# Nanobody replacements against a dinitrogenase iron-molybdenum cofactor biosynthesis domain-containing protein

Target sequence: MRIAISCEGKTLESNVDPRFGRCAHLLIVEAEAPDKINLVKVIDNPNVNVGGGAGISTAQLAANENVEAIITGNIGPRAFGVMQQLNIKVYRATGKAIDAIKQLLEGKLEEITIPGPMWKWR

Starting nanobody, numbered sequentially along its chain: QVQLVQSGGGLVQAGGSLRLSCAASVRISSIIMMGWYRQAPGKQRELVADITNDGIPLYADSGKGRFTISRDNAKNTVYLQMNRLKPEDTAVYYCHALYRGGRLTDAWGQGTQVTVSS

Predicted starting complex, target first:
């Protein structure tokens, strides 16, 4: 399972970022089981400070990594709309990225079905 | 691959209206997102409005309540209706599309000048 995680830092010990579009980093992982989790790429998000469209641009970065799922604290309506169109499921998490990934594999994460407001999570 | 042909724009007095059009070379129902950005001299390009392929519009605060984005699938065209224009709306307006062509990809129109005189 290939997963993109919005993260505040560059390692799996880092916390999930509450933002998707303007998250600090995207971590790309391959996860088969709780004991088979590999960090395969770290993307420094170029969209942290753009003047608009960060949600769409960050969604494009994640989608082009061929991920099946997104883990994030929240997601704005534009980024969420892109994920829905691509049939990429989005899951809510807080705390360490490694723990969030394990919870996803165990079926314990909430799937986001209603995005947050544009002004907060764009 | 996707080509965007913009039309509309021009000079208008404050309080006036313009409609911008953007025709896509493919069916707009297959494009994930279409929208409009603008860039005034010395400023960053900023989002104005966008619309998903399932017709959900989103508006930036700068034009909220004055601008309406819509789509016409039969004409493969997205419209930005701009009412009650202000001099601060003066900018080059760019049509944007997000689509899948192997990878998730952007397309941009060449831009059209909108000038609002006081």
């Amino acid at each position: 399972m290939r997963i993109a995680i919005s993260c505040e830092g560059k390692t799996l010990e880092s916390n999930v970022d509450p933002r998707f579009g303007r998250c600090a980093h995207l971590l790309i992982v391959e996860a088969e089981a709780p004991d088979k989790i590999n960090l395969v790429k770290v993307i420094d998000n170029p969209n942290v400070n753009v003047g608009g469209g960060a949600g769409i641009s960050t969604a494009q970065l994640a989608a082009n990594e061929n991920v099946e799922a997104i883990i994030t604290g929240n997601i704005g309506p534009r980024a969420f709309g892109v994920m829905q169109q691509l049939n990429i499921k989005v899951y809510r998490a807080t705390g360490k990225a490694i723990d969030a990934i394990k919870q996803l594999l165990e079926g314990k994460l909430e799937e986001i079905t209603i995005p947050g407001p544009m002004w907060k999570w764009r | 691959q996707v080509q965007l042909v913009q039309s509309g724009g021009g000079l208008v007095q404050a309080g006036g209206s313009l409609r911008l059009s953007c025709a896509a070379s493919v069916r707009i129902s297959s494009i994930i997102m279409m929208g409009w950005y603008r860039q005034a001299p010395g400023k960053q390009r900023e989002l104005v409005a966008d619309i998903t392929n399932d017709g959900i519009p989103l508006y930036a605060d700068s034009g909220k309540g004055r601008f309406t984005i819509s789509r016409d699938n039969a004409k493969n065209t997205v419209y930005l209706q701009m009412n009650r224009l202000k001099p601060e709306d003066t900018a080059v307006y760019y049509c944007h599309a997000l689509y899948r062509g192997g990878r998730l990809t952007d397309a941009w129109g060449q831009g059209t000048q909108v000038t609002v005189s006081s």

All structures and binding effects described here came from computational predictions, not measurements.

## M33D and D50F

Combining M33D in CDR1 with D50F in CDR2 was predicted to weaken binding relative to the starting design. Binder M33 had rested against target I56 and R78, while binder D50 formed a salt bridge with R78. The mutant could not be placed reliably, perhaps because it put charge on a hydrophobic contact and removed the arginine's partner. The starting design remained the reference.

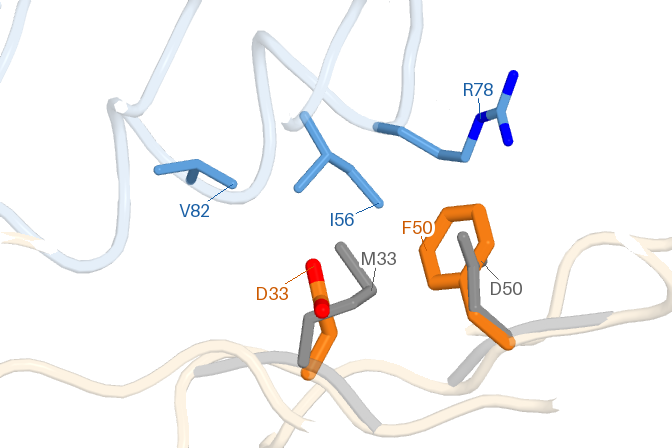
M33D and D50F are overlaid on the earlier pose near target I56, R78 and V82, with old side chains gray, new ones orange and target residues blue. Throughout, dashed lines are the polar contacts of just the one model drawn; a bond that most other predictions lack is treated as absent in the text.

## L58W and D106Q

L58W in CDR2 and D106Q in CDR3 were predicted to strengthen binding greatly. Binder L58 had contacted target P77, R78 and M118, whereas tryptophan lay against R78 alone, a residue well suited to aromatic partners. Binder D106 had only grazed target Q60, but the longer, neutral glutamine hydrogen-bonded to S57 and Q60. Framework Q44 also gained a hydrogen bond to the backbone of target N49. Either replacement could have driven the gain, and the mutant became the reference.

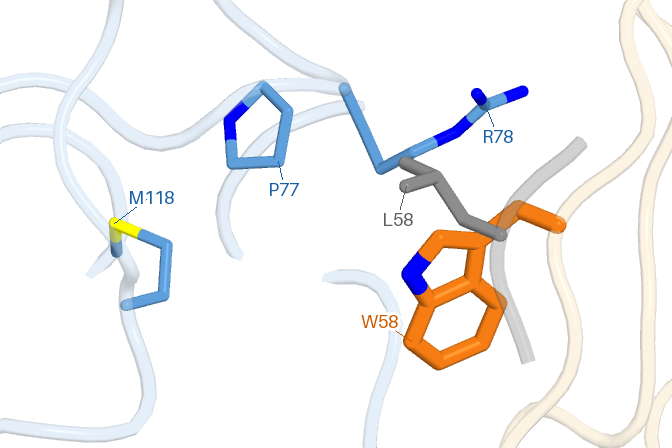
L58W is shown beside target P77, R78 and M118.

## L98G and R100P

The CDR3 replacements L98G and R100P were predicted to weaken binding severely. Binder L98 had covered target I56 and V82, and binder R100 had brushed target L86. No dependable complex emerged. Glycine removed a hydrophobic side chain and proline restricted the backbone, so either may have unsettled the loop.

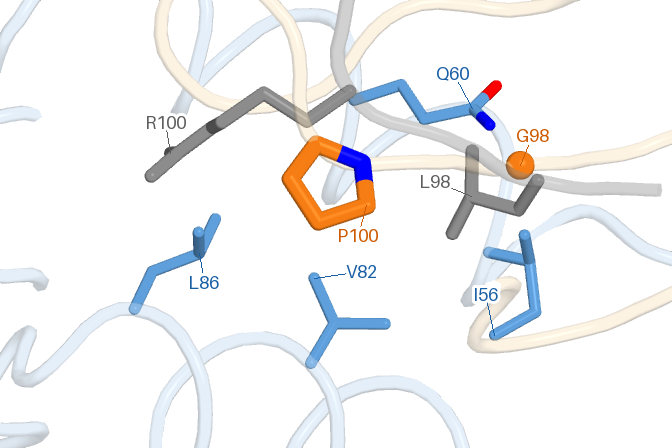
L98G and R100P are shown with target I56, Q60, V82 and L86.

## D50E and L104F

A large predicted weakening followed D50E with the CDR3 replacement L104F. In the reference, binder D50 paired with target R78, while binder L104 lay against target Q60 and hydrogen-bonded through its backbone to Q60 and N64. The mutant's pose was uncertain. Glutamate preserved the charge, so its extra length or the bulk of phenylalanine may have been responsible.

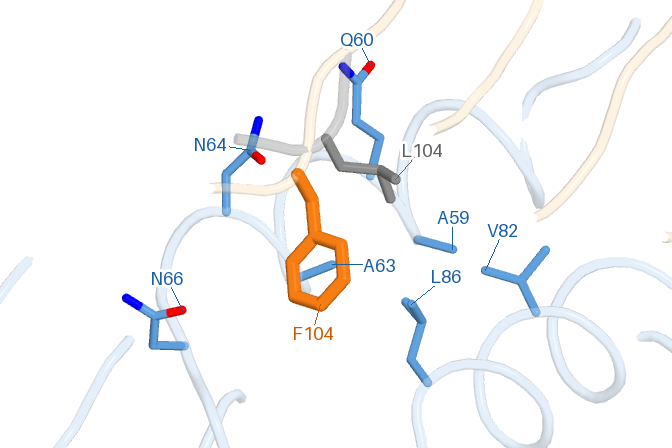
L104F is shown near target A59, Q60, A63, N64 and L86.

## L98I and R103Y

L98I and R103Y, both in CDR3, were predicted to weaken binding. Tyrosine kept the arginine's contact with target N64, but isoleucine only skimmed target I56 and Q60, where leucine had fitted against I56 and V82. Binder M33 also lost target I56, and binder Q44 lost its hydrogen bond. Branching closer to the backbone may have spoiled the fit at position 98.

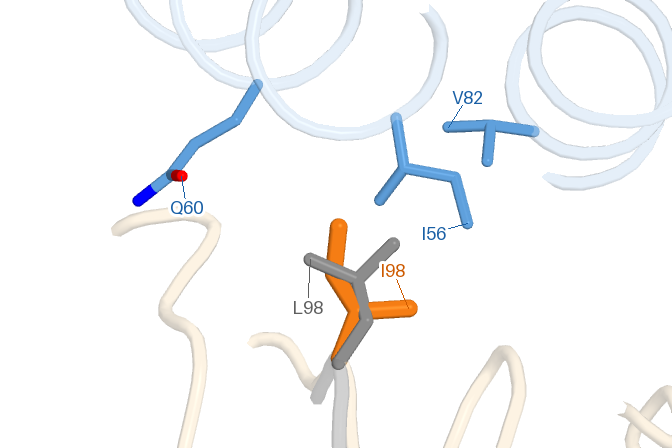
L98I is shown beside target I56, Q60 and V82.

## L98G and Q106W

Pairing L98G with Q106W was predicted to weaken binding sharply. The pair removed both the leucine that met target I56 and V82 and the amide that bonded to target S57 and Q60, leaving no trustworthy pose. This repeated setback with L98G suggested a need for leucine, although tryptophan could also have interfered.

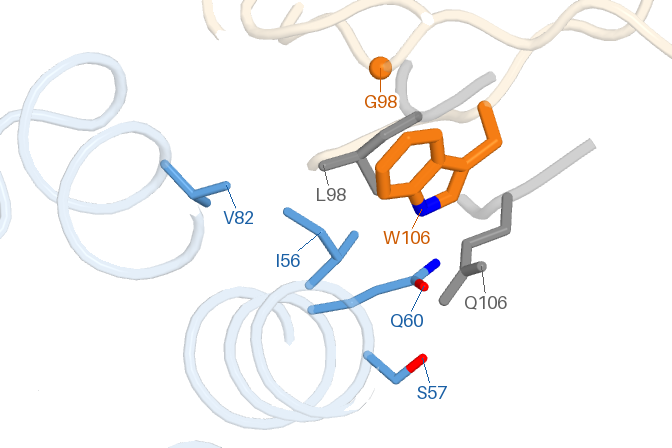
Q106W and L98G are shown with target I56, S57, Q60 and V82.

## R100Q and L104F

With R100Q and L104F, predicted binding was essentially unchanged. Glutamine lost the arginine's faint contact with target L86. Phenylalanine retained the backbone hydrogen bonds and contacted target A63, N64 and L86 instead of Q60. Binder D54 replaced N53 as the hydrogen-bond partner of target Q85. The reference was kept, but this tolerance of L104F pointed to D50E as the likelier cause of the earlier loss.

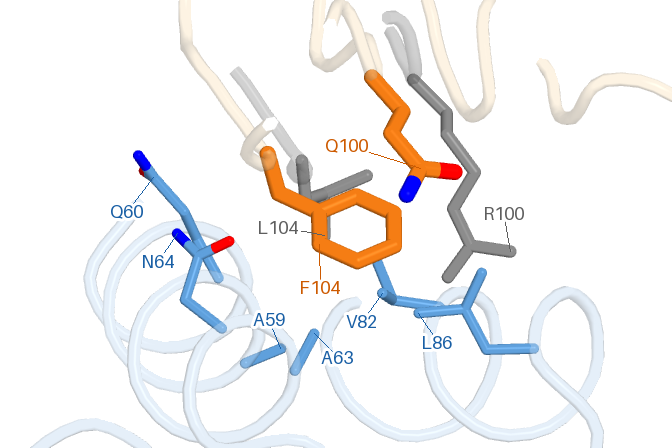
L104F and R100Q are shown near target Q60, A63, N64 and L86.

## D50S and W58R

D50S together with W58R was predicted to weaken binding substantially. Both original residues had engaged target R78, one by charge and the other with its ring. The mutant had no credible placement, plausibly because it removed a negative charge and added a positive one beside that arginine.

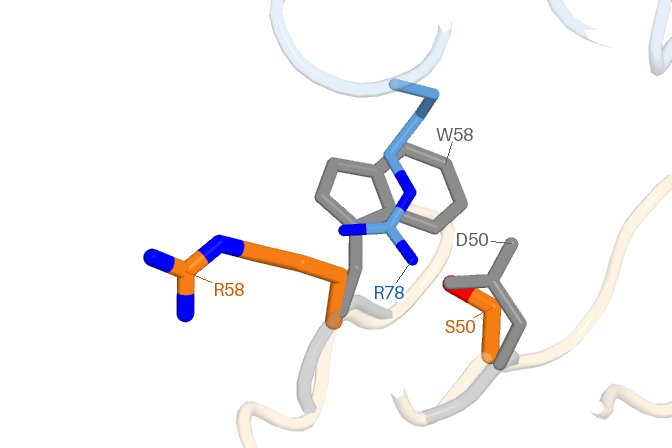
W58R and D50S are overlaid on the earlier pose around target R78.

## M33L and R103I

M33L and R103I were predicted to strengthen binding. Leucine kept the methionine's contact with target I56 but left R78, and isoleucine touched target N64 more lightly than arginine had. Binder D54 gained a hydrogen bond to target Q85. The contacts did not clearly explain the improvement, and both replacements entered the reference.

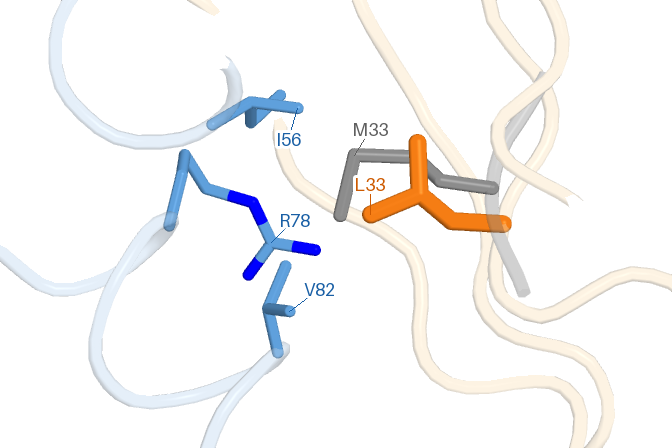
M33L is shown beside target I56, R78 and V82.

## D54W and P57I

Stronger binding was predicted for the CDR2 pair D54W and P57I. Tryptophan traded the aspartate's hydrogen bond to target Q85 for contact with G81 and Q85, where the absence of a glycine side chain probably left room for a ring. Isoleucine just reached target M118, whereas proline had made no lasting contact.

The framework contacts also shifted. Binder Q44 met target V50, and binder L47 met target G52 and formed a backbone hydrogen bond with G51, while binder Y37 and R45 lost their hold on this loop. The mutant became the reference.

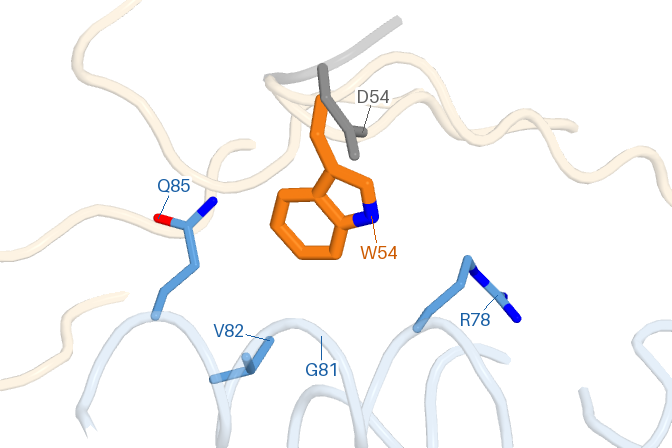
D54W is shown near target R78, G81, V82 and Q85, with the old binder overlaid on the new pose.

## W58R and I103R

W58R and I103R were predicted to weaken binding markedly. Binder W58 had by then spanned target R78, M118 and R122, but arginine reached only R78, and binder L47 lost the target's glycine-rich loop. Position 103 contacted target N64 with either residue. A cation between the target arginines was the likelier liability, though it was not tested alone.

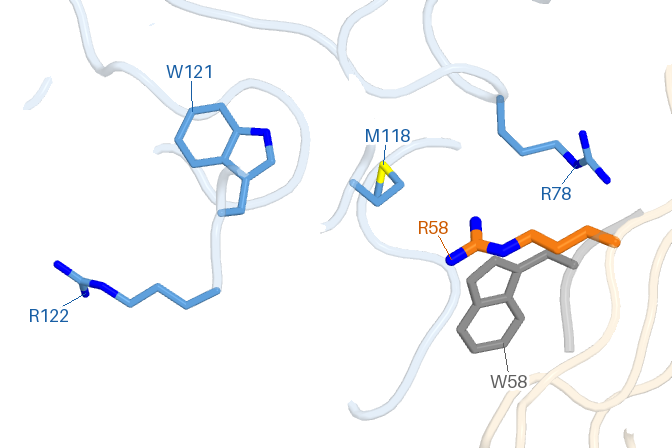
W58R is shown among target R78, M118, W121 and R122.

## D50G and L98E

For D50G with L98E, the prediction was much weaker binding. Glycine removed the salt bridge to target R78, and glutamate replaced the leucine beside hydrophobic target I56. Either could explain why no reliable arrangement was found.

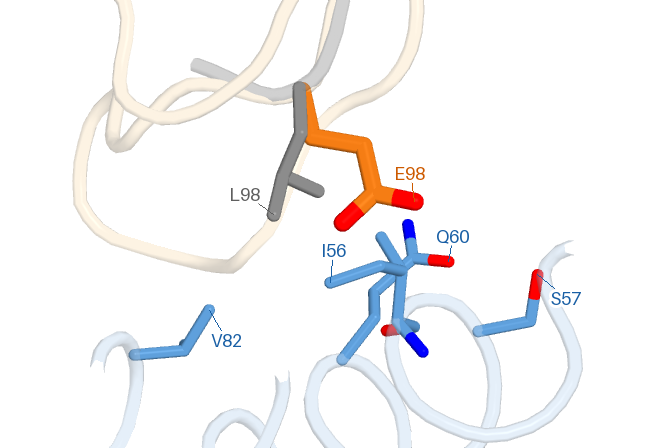
L98E is overlaid on the earlier pose near target I56, S57, Q60 and V82.

## I32F and W58Y

I32F in CDR1 and W58Y were predicted to strengthen binding. Binder I32 had scarcely reached target V82, whereas phenylalanine spread across V82, Q85 and L86. Tyrosine preserved the tryptophan's contacts with target R78, M118 and R122. Binder I56 gained target P77 and binder L98 regained V82, although binder N53 lost its bond to Q85. Fuller hydrophobic coverage probably helped, and the mutant became the reference.

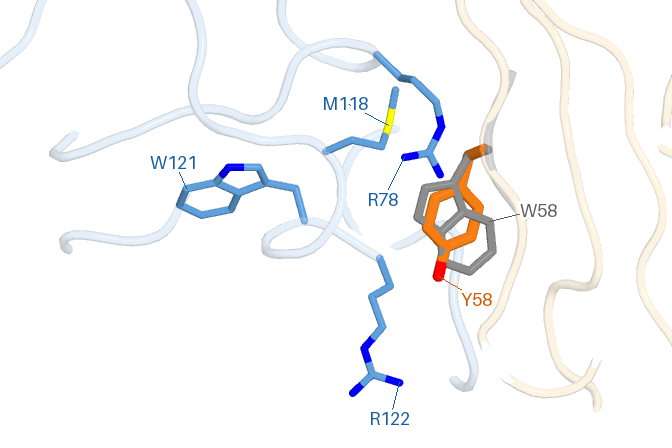
W58Y is shown among target R78, M118, W121 and R122.

## L33G and I103R

Binding was predicted to weaken with L33G and I103R. Glycine gave up the leucine's contact with target I56, while arginine, like isoleucine, met target N64. Binder I56 lost target P77 and binder L98 lost V82, suggesting a looser hydrophobic cluster that a new salt bridge from binder D61 to target R122 did not offset.

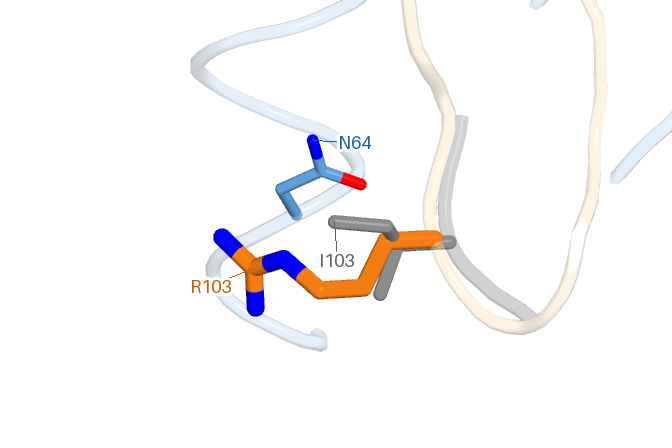
I103R is shown beside target N64.

## L33Y and I56Q

L33Y and the CDR2 replacement I56Q were predicted to weaken binding considerably. Tyrosine kept target I56 and added R78, but glutamine exchanged the isoleucine's contacts with target P77, R78 and M118 for a hydrogen bond to R78. Binder F32 lost target V82, and binder L47 left the glycine-rich loop. Crowding by tyrosine or the polarity of glutamine may have shifted the pose.

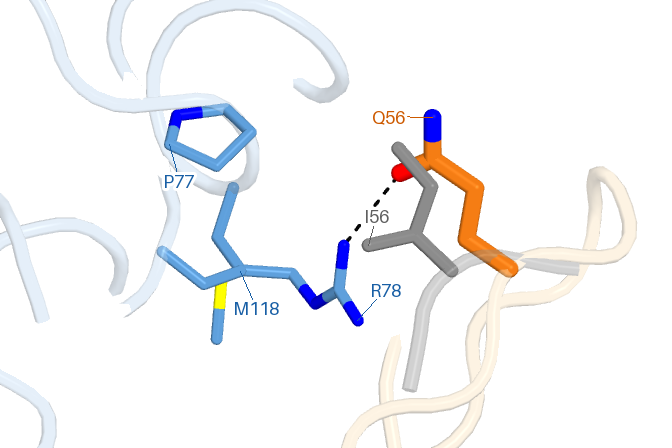
I56Q is shown near target P77, R78 and M118.

## L33I and I56T

L33I and I56T left predicted binding about the same. Isoleucine at position 33 maintained contact with target I56, while threonine gave up target P77, R78 and M118, and binder Q44 gained target G51. The contacts lost at binder position 56 therefore appeared dispensable in this setting. The reference was retained.

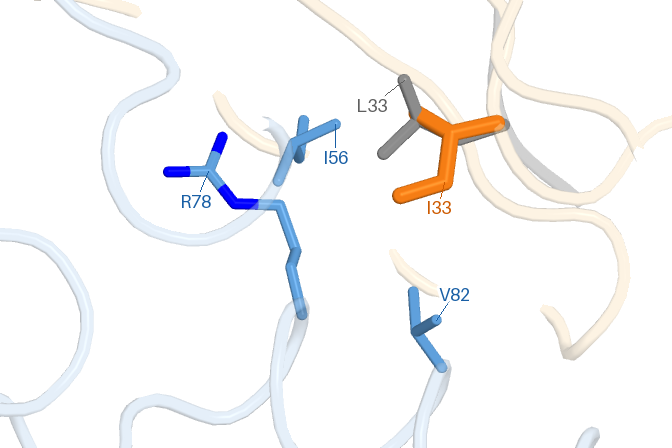
L33I is shown beside target I56, R78 and V82.

## What the predictions favored

The best design was the reference established by I32F and W58Y, which also carried M33L, D54W, P57I, R103I and D106Q. Its interface was modelled with confidence, and it was predicted to bind much more strongly than the start.

Final sequence: QVQLVQSGGGLVQAGGSLRLSCAASVRISSIFLMGWYRQAPGKQRELVADITNWGIIYYADSGKGRFTISRDNAKNTVYLQMNRLKPEDTAVYYCHALYRGGILTQAWGQGTQVTVSS

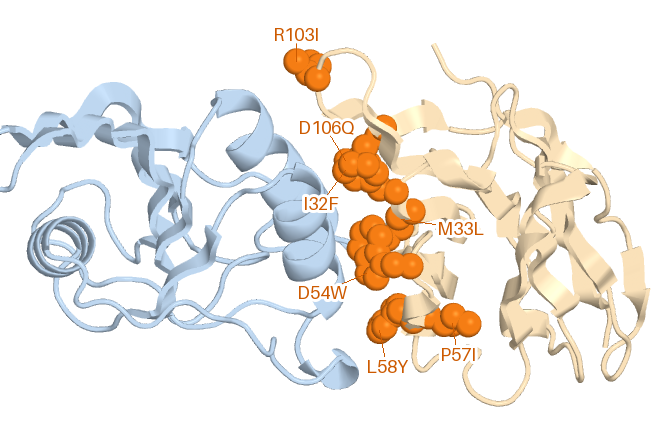
The final complex is shown with the target pale blue, the binder pale orange and side chains differing from the start as orange spheres.

Since every mutant carried paired replacements, the preferences of single positions remained inferences. Around target R78, the predictions favored aspartate at binder position 50 and an aromatic ring at 58. Over the hydrophobic surface of target I56, V82 and L86, they favored phenylalanine at 32, a medium aliphatic side chain at 33 and leucine at 98, with tryptophan at 54 covering target G81 and Q85.

The polar contacts in the favored design came from binder Q106 with target S57 and Q60, the backbone of binder residue 104 with target Q60 and N64, and framework Q44 and L47 with the target's glycine-rich loop. Binder positions 56, 100 and 104 tolerated some change, and isoleucine was preferred at 103.

The predictions argued against replacing binder D50 or L98, even conservatively, against arginine at 58, and against aspartate, glycine or tyrosine at 33.